Reworking a minibinder against a polyhydroxyalkanoic acid system protein

The target is a polyhydroxyalkanoic acid system protein from an unclassified member of the Bacteroidota, and the sequence shown may be just one domain of it. The site is largely helical, with greasy side chains bordered by polar and positively charged ones.

Target sequence: MADVDITQPHAMSRANAKVAIERVAQDLEAQYGIPYHWDGDTLRFKGKGADGHLDVTDDAARLSIGLNFLLRNTVGADRIRREAEQMLEKHLAQEA

Starting binder, a helical design of 87 residues: NKMSAKELVEEFKKLKEEAKEKGISFDEFLAAQFLFLRSMNKKAKEELKKIVGKMEELVKLFKENPEDYSDEEAEVVAALIEVLKNQ

A model of the two together, with the target as the first chain:
Amino acid sequence: MADVDITQPHAMSRANAKVAIERVAQDLEAQYGIPYHWDGDTLRFKGKGADGHLDVTDDAARLSIGLNFLLRNTVGADRIRREAEQMLEKHLAQEA
Amino acid sequence: NKMSAKELVEEFKKLKEEAKEKGISFDEFLAAQFLFLRSMNKKAKEELKKIVGKMEELVKLFKENPEDYSDEEAEVVAALIEVLKNQ
Repeated sequence: MADVDITQPHAMSRANAKVAIERVAQDLEAQYGIPYHWDGDTLRFKGKGADGHLDVTDDAARLSIGLNFLLRNTVGADRIRREAEQMLEKHLAQEA
Repeated sequence: NKMSAKELVEEFKKLKEEAKEKGISFDEFLAAQFLFLRSMNKKAKEELKKIVGKMEELVKLFKENPEDYSDEEAEVVAALIEVLKNQ
């Protein structure tokens, strides 16, 4: 079971949702050095003690993150989940 | 809330396996992780200090009773000693 599991609904097109998600991933890569790549409609990432994927469908983004011992016991899964929920809600619920 | 020495060794063993899967030495992997966490935010830095303190306590306990640890566990502790030299 992943340490963080989020399903964020969206009302965008799948293509626009992917653009929004990639902008977040680009910012995280620039800020934290976490590389990512797309596998079809799944964004995959691995690095800095966090690894996982985000599946983009026509109506939702589903995020799964595994955390290593150090991340779980320094930053914490609850904080990472809250920040991820806020980022997804902001970038996917805002259609502007 | 308190993690035993044996439980802590097991958690670092899992990190050693993660480093192996990524093709990175365990020492280098831990050093990079500590640097990253120290740079993230004040809370993460403070929590990492607590983990480093637990690592120091584990090393002390190991040195006092090395026969209580398997060879595999001793290898993990030896790598932690190396990481602590640079902290």

The site centers on the target's helical stretch from F69 to V75. Around it lie Y32, also in a helix, K46 on a strand, and K48, G49 and N68 in loops. All structures and changes in binding described here are computed, and none is measured. Each design is built from, and compared with, the current lead, which at first is the starting binder.

1. What does M40E do? The binder's M40, in helix 2, rests against the target's Y32 and V75. Prediction: the replacement is expected to hurt. E40 forms a salt bridge with the target's R79 but gives up both methionine contacts, and the binder's L37 leaves the target's L70. The new charge pair probably cannot pay for the lost hydrophobic packing.

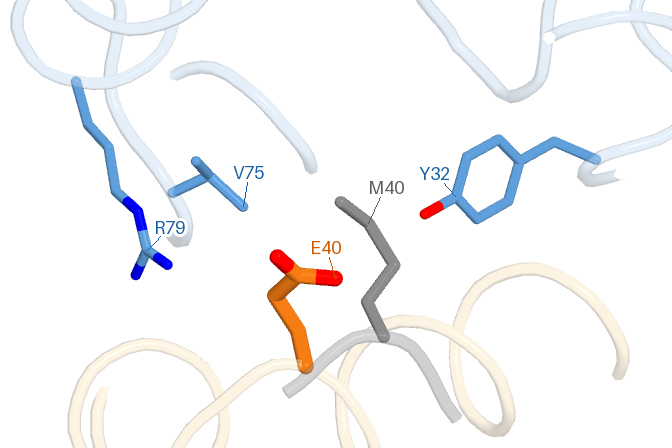
M40E beside the target's Y32, V75 and R79, with the old side chain in gray, the new one in orange and target residues in blue. These views use one predicted model apiece and draw its polar contacts as dashes; the text goes by what most predictions agree on, which may be fewer bonds.

2. How does the binder respond to L15A, F34L and I51V together? These residues, from helices 1, 2 and 3 respectively, all touch the target's L70. L15 also meets N68, and I51 meets N73. Prediction: binding is expected to weaken greatly, and no reliable bound arrangement emerges. Shrinking all three side chains may leave L70 poorly enclosed, though their separate effects are unknown.

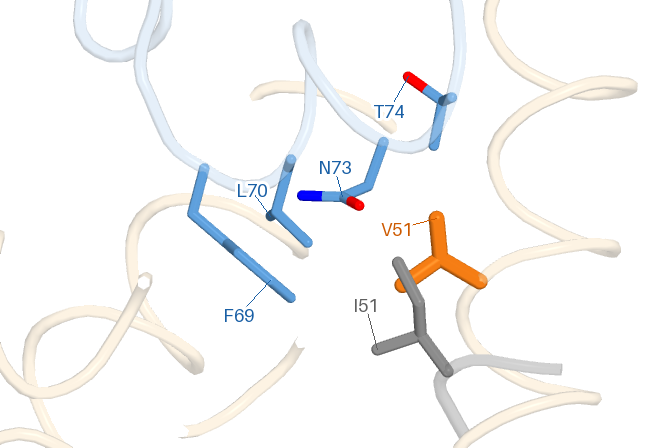
I51V with the target's F69, L70, N73 and T74.

3. What about F12I? The binder's F12, in helix 1, lies against the target's F69. Prediction: the replacement is predicted to be neutral, and the lead stays. I12 has no lasting contact with the target, so this ring contact seems dispensable, perhaps because the binder's M3, L8 and E11 also cover F69.

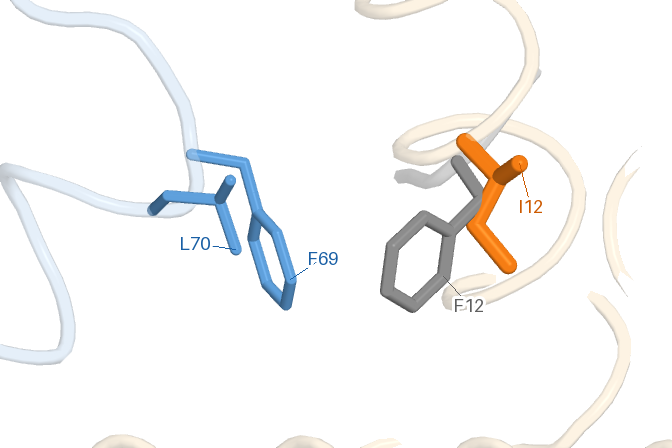
F12I next to the target's F69 and L70.

4. Does L30V change anything? The binder's L30, in helix 2, only grazes the target's L70. Prediction: the design ranks lower. V30 falls out of steady contact, and the binder's F36, L37 and L48 lose their respective contacts with the target's K48, L70 and T74. Leucine may help position these residues, a job that valine, shorter and less suited to helices, could do poorly.

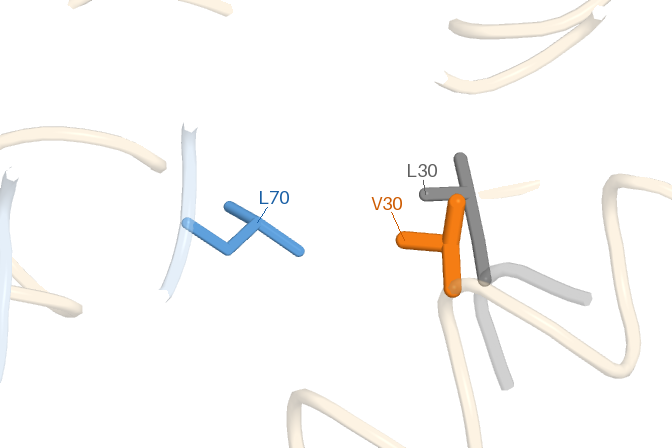
L30V and the target's L70.

5. What happens with A44L? The binder's A44, in helix 3, brushes the target's T74 and V75. Prediction: predicted affinity falls sharply, and the binder cannot be placed on the target with confidence. A plausible reading is that the gap here fits a methyl group but is too tight for leucine.

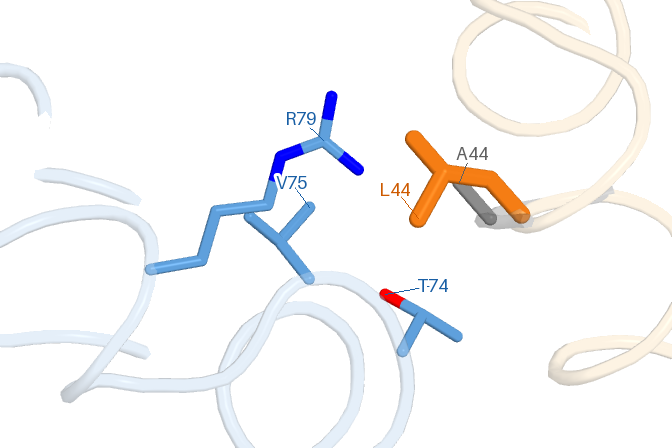
A44L with the target's T74, V75 and R79.

6. How do Q33N, M40I and A44P fare as a set? The binder's Q33, in helix 2, hydrogen bonds to the target's N68 and K48 backbone and leans on L70. M40 touches the target's Y32 and V75, while A44 skims T74 and V75. Prediction: the set is predicted to be deleterious. N33 keeps N68 and L70 but misses the K48 backbone, I40 keeps only Y32, and P44 grazes T74 and R79. The binder's E18 also loses its hydrogen bond to the target's N68. New contacts from the binder's F12, K22 and A32 apparently do not compensate, and no single replacement can be blamed.

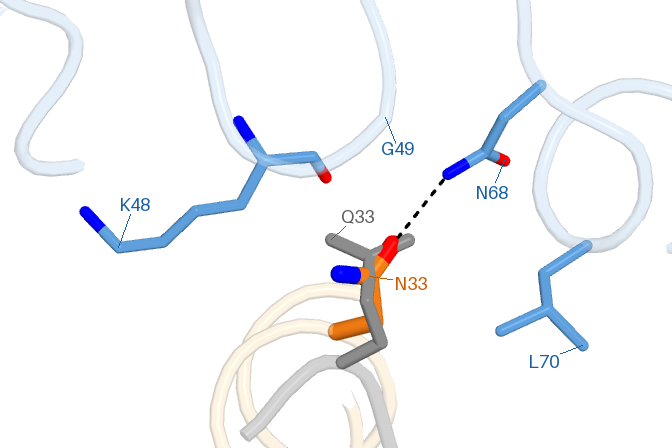
Q33N among the target's K48, G49, N68 and L70.

7. What does E47Y bring? The binder's E47, in helix 3, sits against the target's T74. Prediction: it is predicted to diminish binding severely. Y47 reaches the target's N73 and T74, and the binder's K22 gains a hydrogen bond to the target's G47 backbone. However, the binder's L48 loses T74, and its I51 loses L70 and N73. The bulky ring may prop helix 3 away from the surface.

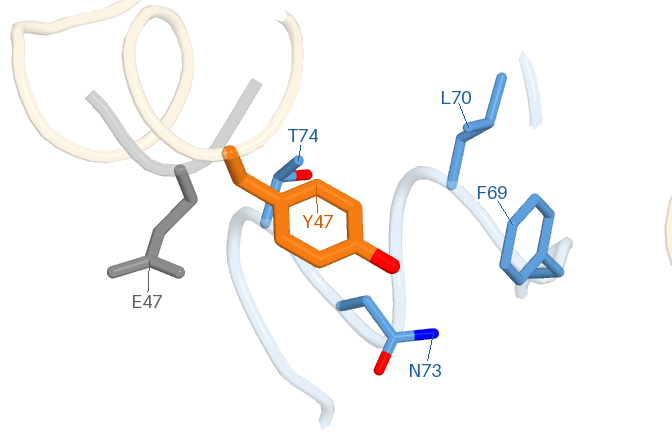
E47Y with the target's F69, L70, N73 and T74.

8. What follows from L15I, F36Y and L48Q? The binder's L15 contacts the target's N68 and L70, its F36 in helix 2 contacts Y32 and K48, and its L48 in helix 3 contacts T74. Prediction: this design ranks much lower, with no dependable model of the complex. Altered branching at 15 and added polarity at 36 and 48 could each disturb close packing, but this design cannot separate them.

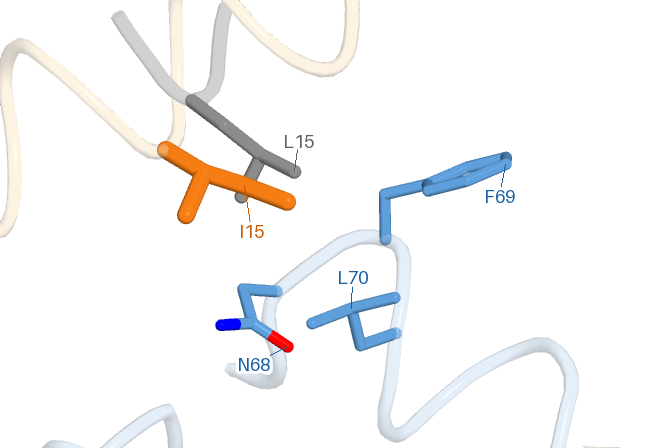
L15I beside the target's N68, F69 and L70.

9. And E47N? This replacement again acts on the binder's glutamate lying against the target's T74. Prediction: it is expected to help, and the design becomes the current lead. N47 keeps the packing and adds a hydrogen bond to the T74 backbone. Elsewhere, the binder's E21 gains a salt bridge with the target's K46. Asparagine's amide can donate a hydrogen bond to a backbone carbonyl, which a charged glutamate cannot, and that likely explains the gain.

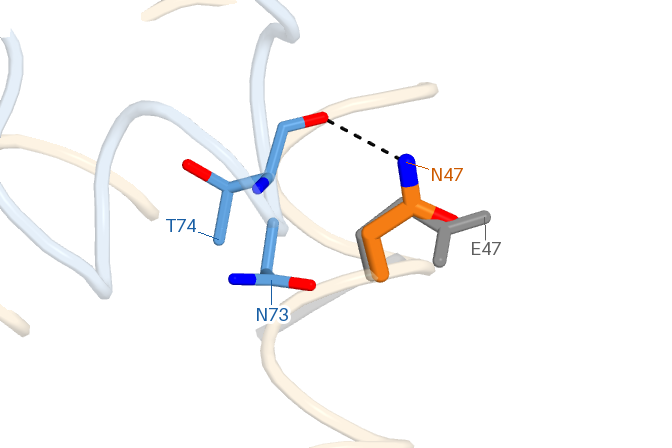
E47N with the target's N73 and T74.

10. What is the effect of E11A, F36M and L48V? The binder's E11, in helix 1, touches the target's F69 and forms a salt bridge with R72. F36 meets the target's Y32 and K48, and L48 meets T74. Prediction: predicted affinity falls steeply. A11 retains F69 without the salt bridge, M36 retains only K48, and V48 hardly reaches T74. The binder's E21 also parts from K46, and its A44 from T74. These losses probably add up, in unknown proportions.

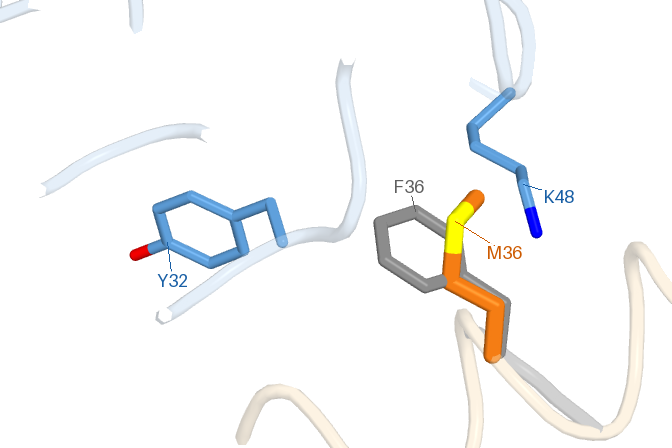
F36M between the target's Y32 and K48.

11. How does F12Y compare? It adds a hydroxyl to the binder ring that touches the target's F69. Prediction: the replacement is expected to hurt. Y12 still touches F69, so the contacts offer no explanation. Since isoleucine is tolerated here, the cost may come from placing a polar group in greasy surroundings.

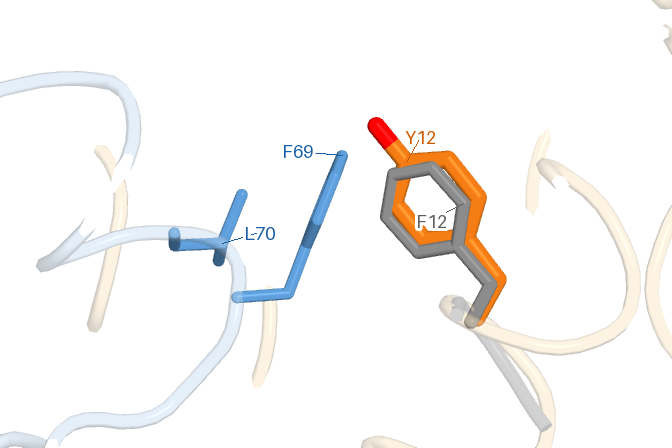
F12Y next to the target's F69 and L70.

12. What does L48F do? The binder's L48 is nestled against the target's T74. Prediction: it is predicted to be strongly deleterious. Although larger, F48 only skims T74. The binder's F12 gains the target's L70, but its M40 loses Y32, its E21 loses K46, and its E18 ends up near the target's like-charged D51. The ring seems to fit badly enough to shift the whole interface.

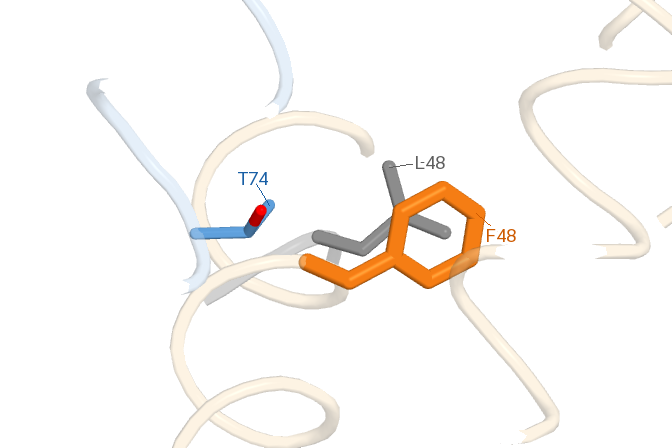
L48F and the target's T74.

13. What about N47D? The binder's N47 touches the target's T74 and hydrogen bonds to its backbone. Prediction: the design ranks far lower. D47 stays against T74 but loses the hydrogen bond. The binder's E21, L37 and A44 lose the target's K46, L70 and T74 respectively, and its E18 approaches the target's D51. Aspartate has nearly the same shape as asparagine, which suggests that the missing donor and the added charge are responsible.

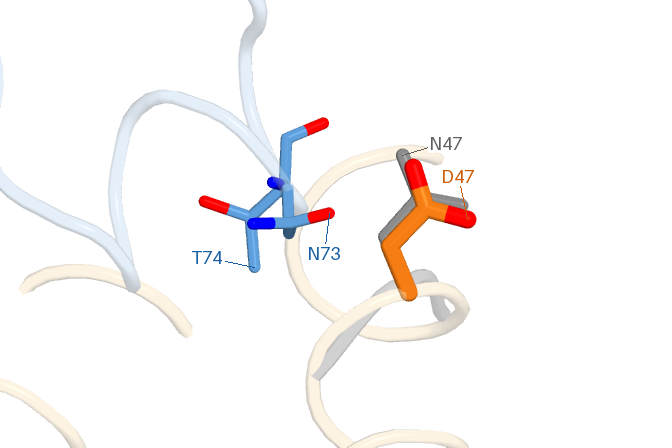
N47D with the target's N73 and T74.

14. How do M3F, E21Q and F36Y combine? The binder's M3, in a loop, touches the target's F69, its E21 in helix 1 pairs with K46, and its F36 lies against Y32 and K48. Prediction: together they are predicted to diminish binding. F3 and Q21 make no persistent contacts, Y36 only brushes the target's Y32, and the binder's M40 loses Y32. The binder's K22 gains a salt bridge with the target's D51, but its E18 also nears that negative charge. The cost may be shared among the replacements.

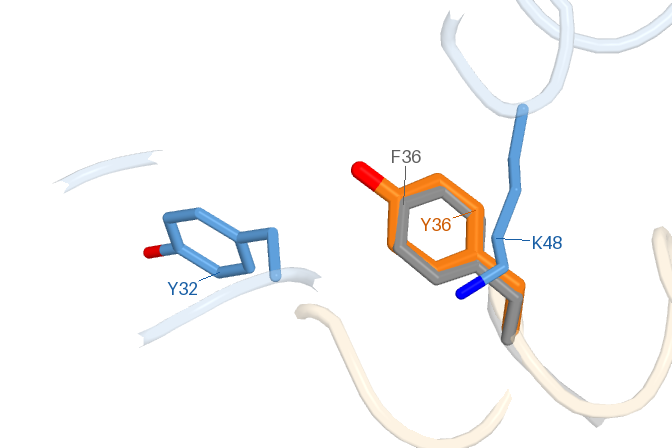
F36Y beside the target's Y32 and K48.

15. What happens with A32E, M40L and K42E? The binder's A32, in helix 2, and K42, in helix 3, have no regular contact with the target, while M40 touches the target's Y32 and V75. Prediction: the set is predicted to boost binding, and all three replacements enter the current lead. L40 keeps Y32 but not V75, and neither glutamate makes a lasting contact, so the contacts do not account for the gain. Leucine may fit better, or extra negative charge may suit the site's lysines and arginines, but no replacement can be credited alone.

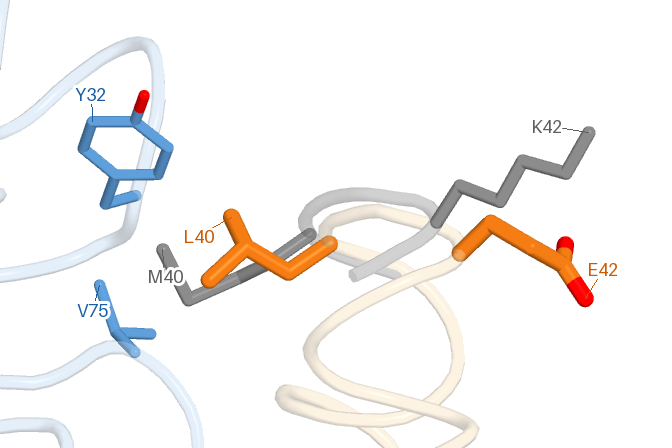
M40L and K42E, shown with the target's Y32 and V75.

16. What does N47T do? The binder's N47 still rests on the target's T74 and hydrogen bonds to its backbone. Prediction: predicted affinity falls. T47 keeps the packing but not the hydrogen bond. Threonine is neutral and can donate, but its hydroxyl probably sits too close to its own backbone to reach.

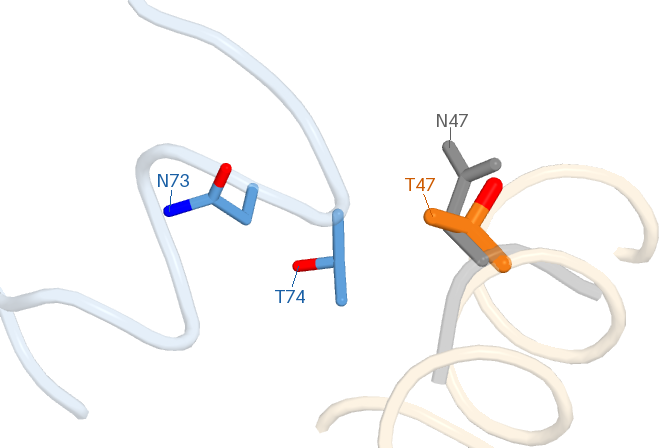
N47T with the target's N73 and T74.

The best design overall is design 15, which carries A32E, M40L, K42E and E47N. It ranks far higher than the starting binder in predicted binding, and its interface is modelled with confidence.

Final sequence: NKMSAKELVEEFKKLKEEAKEKGISFDEFLAEQFLFLRSLNEKAKENLKKIVGKMEELVKLFKENPEDYSDEEAEVVAALIEVLKNQ

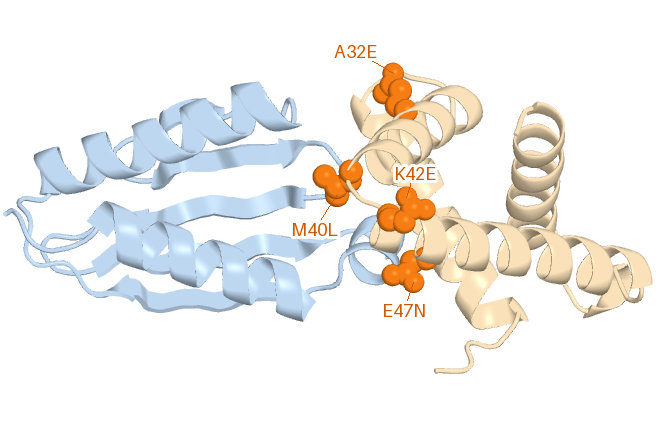
The whole final complex, with the target in pale blue, the binder in pale orange and side chains that differ from the start as orange spheres.

So what does this target want from a binder? The predictions favor a close hydrophobic fit around the target's F69 and L70. The binder's M3, L8, E11, F12 and L15 cover F69, while its L15, Q33, F34, L37 and I51 enclose L70. Binder position 12 accepts phenylalanine or isoleucine, and position 30 prefers leucine to valine despite its light contact. Opposite the target's Y32, the best design keeps phenylalanine at 36 and a nonpolar side chain at 40.

The clearest predicted preferences lie around the target's T74: a small residue at binder position 44, leucine at 48, and asparagine at 47 to hydrogen bond with the backbone. At the rim, the best design pairs the binder's E11 and E21 with the target's R72 and K46, and its E18 and Q33 with N68, although these residues are never tested singly.

The predictions disfavor extra bulk at binder positions 44, 47 and 48, an acid at 40 or 47, threonine at 47, tyrosine at 12, and shrinking several side chains around the target's L70 at once.